# Design review: a nanobody against a Rap1a domain protein

A serine flanked by two phenylalanines marks a loop in the target, a Rap1a immunity protein domain-containing protein from Paremcibacter congregatus. The site under review comprises that loop and the helices beside it, and the binder is a 118-residue nanobody (VHH).

Target sequence: MRILLACMMLLGAAPAEAKTLTVAEALAIEARVKTGHFGAQAEMLALGHYVQGMIEGNMSYYHRLRQDNTPTRFCLPTDPGFSFSMQAFFKIMHERKETERDTSAAEAVLQSFETHYPCQN

Starting binder sequence: QVQLVESGGGLVQPGGSLRLSCVDSRSFFIINAMNWYRQAPGKERELVAALSYRGSTYYADSVKGRFTISRDNAKNTVYLQMRDLKPEDTAVYYCNLKDFFDEDFLPWGQGTQVTVSS

Folding the sequences together gives this model.
Amino acid sequence: MRILLACMMLLGAAPAEAKTLTVAEALAIEARVKTGHFGAQAEMLALGHYVQGMIEGNMSYYHRLRQDNTPTRFCLPTDPGFSFSMQAFFKIMHERKETERDTSAAEAVLQSFETHYPCQN
Amino acid sequence: QVQLVESGGGLVQPGGSLRLSCVDSRSFFIINAMNWYRQAPGKERELVAALSYRGSTYYADSVKGRFTISRDNAKNTVYLQMRDLKPEDTAVYYCNLKDFFDEDFLPWGQGTQVTVSS
Repeated sequence: MRILLACMMLLGAAPAEAKTLTVAEALAIEARVKTGHFGAQAEMLALGHYVQGMIEGNMSYYHRLRQDNTPTRFCLPTDPGFSFSMQAFFKIMHERKETERDTSAAEAVLQSFETHYPCQN
Repeated sequence: QVQLVESGGGLVQPGGSLRLSCVDSRSFFIINAMNWYRQAPGKERELVAALSYRGSTYYADSVKGRFTISRDNAKNTVYLQMRDLKPEDTAVYYCNLKDFFDEDFLPWGQGTQVTVSS
């Protein structure tokens, strides 16, 4: 997806309207993989790269705030064994009520961080 | 679905070197963080080395200075380079991650046996 969009911009095509990935869209990719639809593995790979970028960006900014003693909305463990996986990502997606899945997948991840890793006072 | 596969173990003399490899055999998931664990017979599995998403590393005191964890993004592979091996390093070595949400590990692979004998 990002490569195709970049090619369109290089050829002078207007950029496609940007859309936020929703919980429902992430779960639809998972479902297509499970049922063996054509192109589903490529969609899952692209989703994996999206999740990787989202987590790397969020963690880089989070650690910068922590180093500066700026308050954060969640407080992650300092254990070097702490990590985030695609299995965790989909568990978070599945936790959303079916009627609330038109919301941002990235926001759902951040809300899950806040729920599971509240800062202590 | 991730399927972790460890390799590179073997029999070596004390002071020898081995490089362990960890891959996702399905090539489904981009590996950016990974930990190495080991389990000697009759003992609990212990964390040996960790590589975070940001590239930070951690080593258990027993291996610090002798082991190096690294990542090759082109091969989607994480390595554990072991040098100056000692008999107490004898164990089955596994790569894995704790799950963010429930602190559950990913499915364990078979591991790779490292045997250091004089």

All structures and outcomes here come from computed predictions, not from measurements. Numbering runs sequentially along each chain, with no antibody scheme. Each mutant is made from, and compared with, the reference: the best binder so far, initially the starting sequence.

## 1. F100→L

Variant F100→L is similar to the reference in predicted affinity. This CDR3 substitution trades an aromatic ring for a smaller, branched side chain. Neither binder docks convincingly, so there are no contacts to compare, and the reference stands.

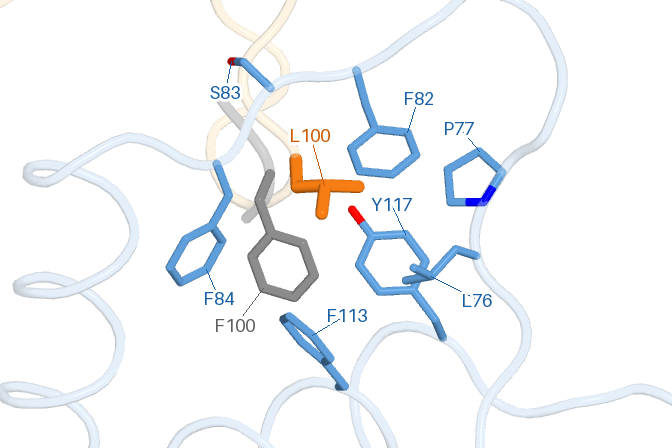
F100→L, with the old side chain in gray, the new one in orange, and target residues including P77, F82 and F113 in blue. Throughout, dashed lines are the polar contacts of just the one model drawn; some don't hold up in repeat predictions, and the text doesn't count them.

## 2. I30→F + F100→D

The I30→F + F100→D variant is predicted to leave affinity about where it was. CDR1 gains a ring and CDR3 swaps one for a negative charge, but the binder still has no reliable placement. Neither substitution is kept.

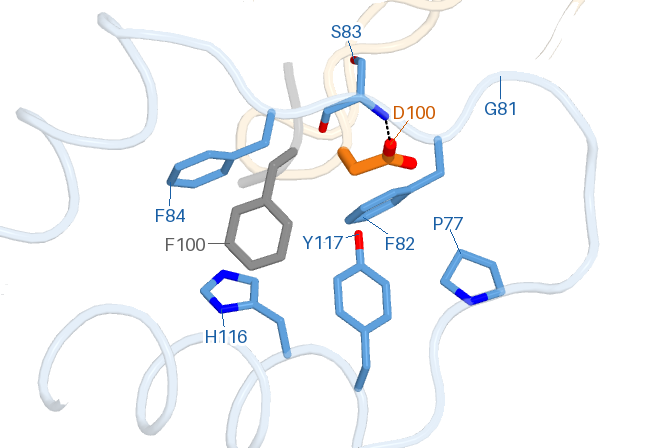
F100→D, shown with target P77, F82, H116 and Y117.

## 3. K98→S

The K98→S variant brings no real gain or loss in modelled binding. Replacing a long, positive CDR3 side chain with a short, polar one leaves the docking unresolved. The starting sequence remains the reference.

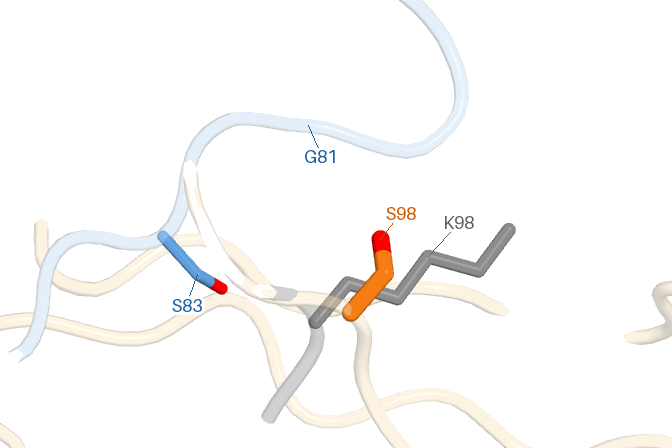
K98→S, shown with target G81 and S83.

## 4. I30→G + L97→S + F100→L

I30→G + L97→S + F100→L is a large predicted improvement on the reference. A defined interface appears where there was none. Binder L100 rests against target P77, F82, F113 and Y117, a hydrophobic patch well suited to leucine, while its backbone hydrogen-bonds to target Y117 and the backbone of target S83. The backbone of binder G30 bonds to target Q52, and binder S97 grazes target S83.

F100→L made no difference alone, so at least one of its companions is needed. Glycine may let CDR1 approach the target more closely, but its share is not isolated. All three substitutions carry forward.

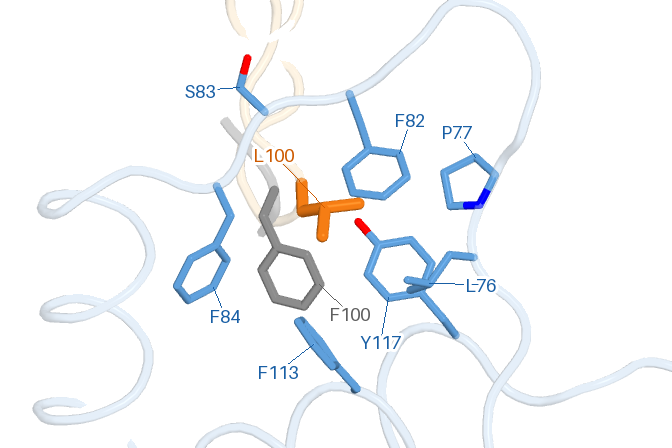
F100→L, shown with target P77, F82, S83, F113 and Y117.

## 5. G30→F + N32→P + R54→F

Variant G30→F + N32→P + R54→F has far lower predicted affinity than the reference. Before the change, binder G30 and N32 hydrogen-bond to target Q52 and S83 respectively, and R54 in CDR2 lies against target H63. The mutant has no dependable binding mode. Proline cannot reproduce asparagine's hydrogen bonding, and either new ring might fit poorly, so the cause stays open. The reference is unchanged.

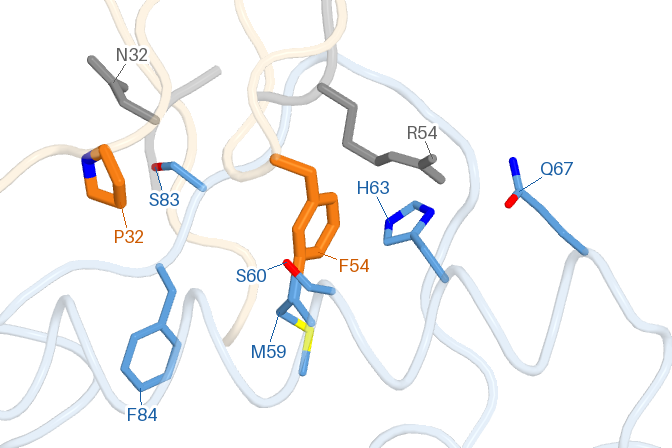
R54→F and N32→P, shown with target M59, H63, S83 and F84.

## 6. G30→Y + F101→Q

The G30→Y + F101→Q variant loses much of its predicted affinity and is set aside. Binder F101 sits among target F84, I92, S112, F113, H116 and Y117. Glutamine there packs against target K91 and I92 and hydrogen-bonds to target E95, S112 and H116, but gives up the aromatic packing. Binder Y30 loses the bond to target Q52 and only skims the surface, while neighbouring binder F29 leaves target L45 and G48 for S85.

The new polar bonds probably cannot repay the loss of a buried ring, although the rearranged CDR1 could equally be responsible.

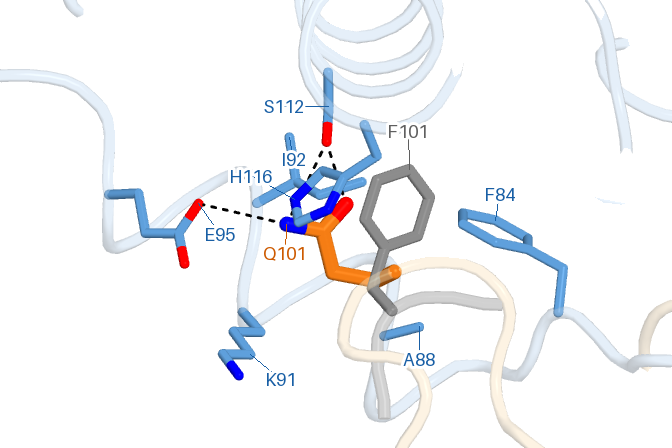
F101→Q, shown with target K91, I92, E95, S112 and H116.

## 7. K98→Y + D99→S

The K98→Y + D99→S variant is one to drop, with far weaker binding expected. In the reference, binder K98 pairs backbone to backbone with target S83, and binder D99 hydrogen-bonds to target S85 and the backbone of target F84 and S85. The mutant cannot be placed with confidence. Serine may be a poor stand-in for the carboxylate, but the tyrosine's effect cannot be separated.

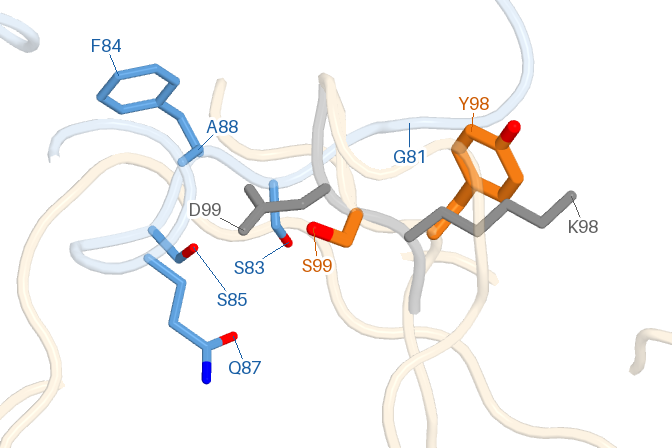
K98→Y and D99→S, shown with target S83, F84 and S85.

## 8. A33→G + D102→F

A33→G + D102→F improves on the reference in computed binding. Binder A33 packs against target G81 and F82. Glycine gives up that packing, keeps the bond to target S83 and adds a backbone-to-backbone bond with target F82. Where binder D102 only brushes target Q87 and K91, F102 lies along the helix at target Q87, A88 and K91. Elsewhere, binder N35 reaches target G81, binder F28 leaves target S85, and binder N32 loses its bond to target S83.

Closer backbone pairing and broader coverage of the helix are both plausible sources of the gain. Both substitutions join the reference.

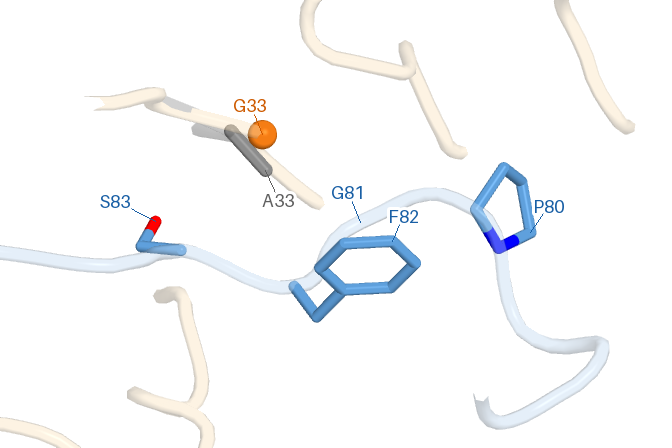
A33→G, shown with target P80, G81, F82 and S83.

## 9. L100→Y

Variant L100→Y falls far below the reference in predicted affinity. Leucine fits among target P77, F82, F113 and Y117, whereas tyrosine yields no trustworthy complex. This single substitution suggests that the patch accommodates a compact aliphatic group better than a long ring with a polar tip. Leucine stays.

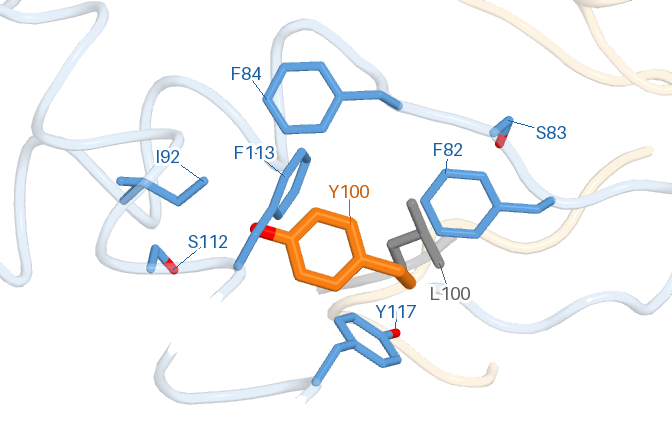
L100→Y, shown with target F82, F84, F113 and Y117.

## 10. G33→I + D99→Q

The G33→I + D99→Q variant suffers a large loss of modelled affinity. Binder I33 keeps the backbone pairing with target F82 and touches target G81, but loses the bond to target S83. Binder Q99 still bonds to target S85, though no longer to its backbone. Packing shifts elsewhere, and the bond from binder G30 to target Q52 disappears. Thinner hydrogen bonding along the target loop may explain the result, and neither substitution is kept.

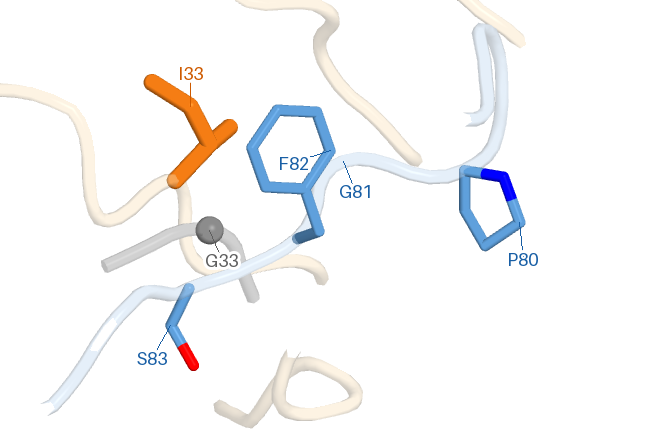
G33→I, shown with target P80, G81, F82 and S83.

## 11. G30→A + L100→Y

The G30→A + L100→Y variant is dropped, as it is predicted to bind far worse. Binder A30 trades the bond to target Q52 for packing against target V51 and Q52 and a backbone bond with target F84. Binder Y100 keeps leucine's aromatic neighbours but loses target P77 and the hydrogen bond to target Y117. Binder F29 also slips off target L45 and H49. Since L100→Y is very costly alone, this mutant says little about alanine itself.

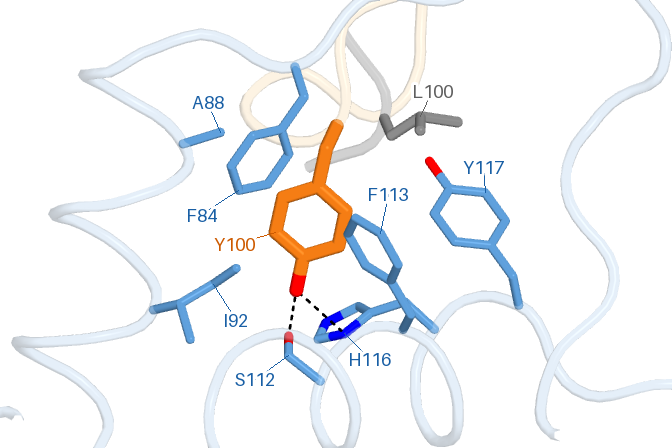
L100→Y, shown with target F84, I92, F113 and Y117.

## 12. N32→H

N32→H is a predicted improvement and becomes the reference. Binder N32 makes only glancing contact with target F82 and S83, whereas histidine settles against target S85. CDR3 adjusts too: L100 gains packing against target F84, and F101 takes over the backbone bond to target Y117, packing against it while leaving target A88. The imidazole ring probably offers the loop more surface while remaining polar, though some of the benefit may be indirect.

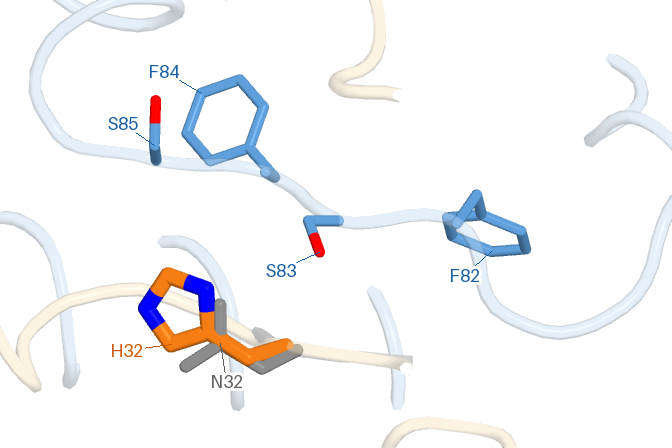
N32→H, shown with target F82, S83, F84 and S85.

## 13. F29→Y + I31→L + Y53→W

Variant F29→Y + I31→L + Y53→W has much lower computed affinity than the reference. Binder F29 ordinarily covers target L45, G48, H49 and M86, and binder I31 meets target I55, M59 and F84. Binder Y53 lies against target M59 and F82 and hydrogen-bonds to target H63. The substitutions look conservative, yet no credible docking survives. At least one of these positions is probably sensitive to shape or polarity, and all three stay as they were.

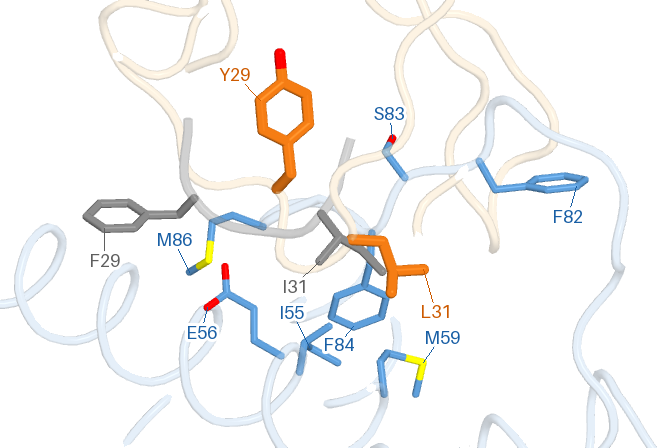
F29→Y and I31→L, shown with target I55, M59, F84 and M86.

## 14. G30→S + H32→W + R54→Q

The G30→S + H32→W + R54→Q variant is expected to lose affinity heavily. The original residues contact target Q52, S85 and H63 respectively, while the mutant's placement is uncertain. Reduced backbone freedom, tryptophan's bulk or the loss of arginine could each contribute. None of the three is carried forward.

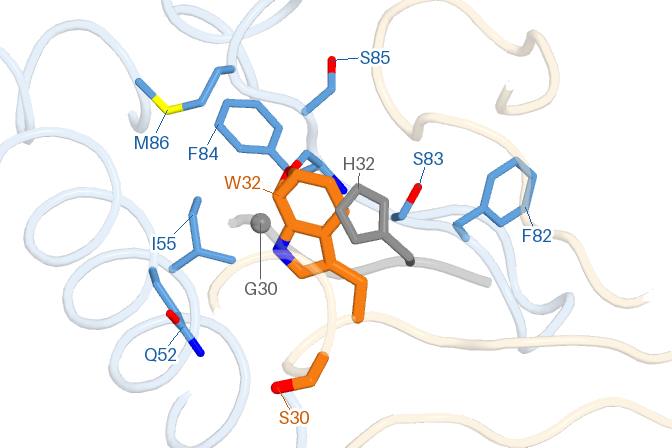
G30→S and H32→W, shown with target Q52, I55, F84 and S85.

## 15. R54→T

The R54→T variant is discarded, with far poorer predicted binding. Binder R54 leans on target H63, but threonine makes no lasting contact with the target. Its short, branched side chain probably lacks the reach, although charge may also matter. The isolated loss suggests that removing arginine could have contributed in mutants 5 and 14.

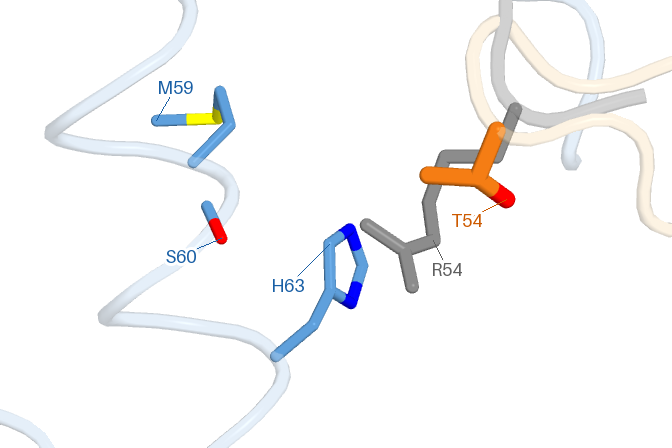
R54→T, shown with target M59, S60 and H63.

## 16. R54→F + L100→P

R54→F + L100→P is a large predicted regression from the reference. It replaces both the arginine against target H63 and the leucine in the hydrophobic patch, and no well-defined complex results. Proline lacks an amide hydrogen and constrains the chain, so it may disrupt backbone pairing with target S83, though its effect is not isolated. The reference stands.

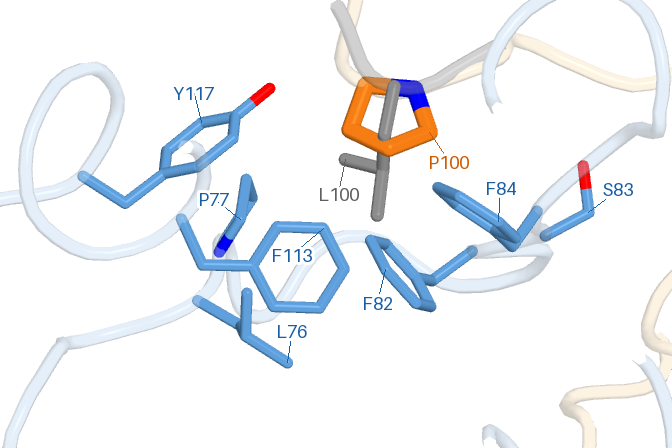
L100→P, shown with target P77, F82, S83, F113 and Y117.

## The best design and what the target wants

Mutant 12 is the best overall, with a confidently modelled interface and far better predicted binding than the start. It carries I30→G + N32→H + A33→G + L97→S + F100→L + D102→F.

Final binder sequence: QVQLVESGGGLVQPGGSLRLSCVDSRSFFGIHGMNWYRQAPGKERELVAALSYRGSTYYADSVKGRFTISRDNAKNTVYLQMRDLKPEDTAVYYCNSKDLFFEDFLPWGQGTQVTVSS

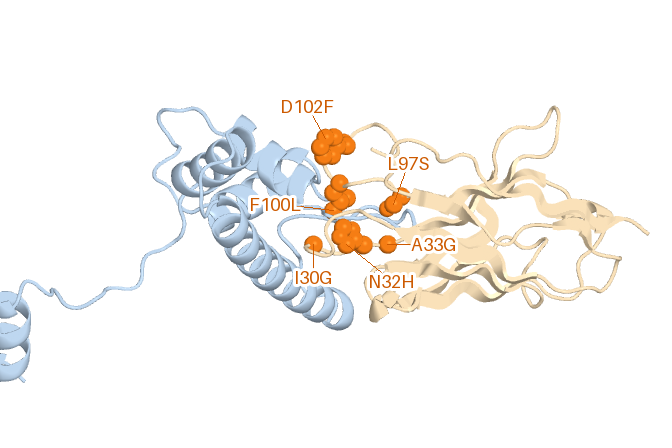
The whole final complex, with the target in pale blue, the binder in pale orange and side chains that differ from the start as orange spheres.

The predictions favor a binder that hydrogen-bonds along the target loop from G81 to S85. Binder I31, G33, K98 and L100 pair with it through their backbones, while S97 and D99 add short polar side chains. Glycine at binder positions 30 and 33 accompanies gains, though neither is tested alone. Histidine at binder position 32 helps as a single substitution.

Around that loop, the favored design supplies hydrophobic packing. Binder L100 and F101 occupy the patch around target F113 and Y117, and binder F102 covers the helix at target Q87 to K91. Binder F29, I31 and Y53 line the helical surface from target L45 to H63, where the long side chain of binder R54 also reaches.

The clearest things to avoid are tyrosine at binder position 100 and threonine at 54. With less certainty, because the evidence comes from combined substitutions, the predictions also disfavor bulk at binder positions 30 and 33, proline at 32 or 100, a polar residue at 101, and replacing D99.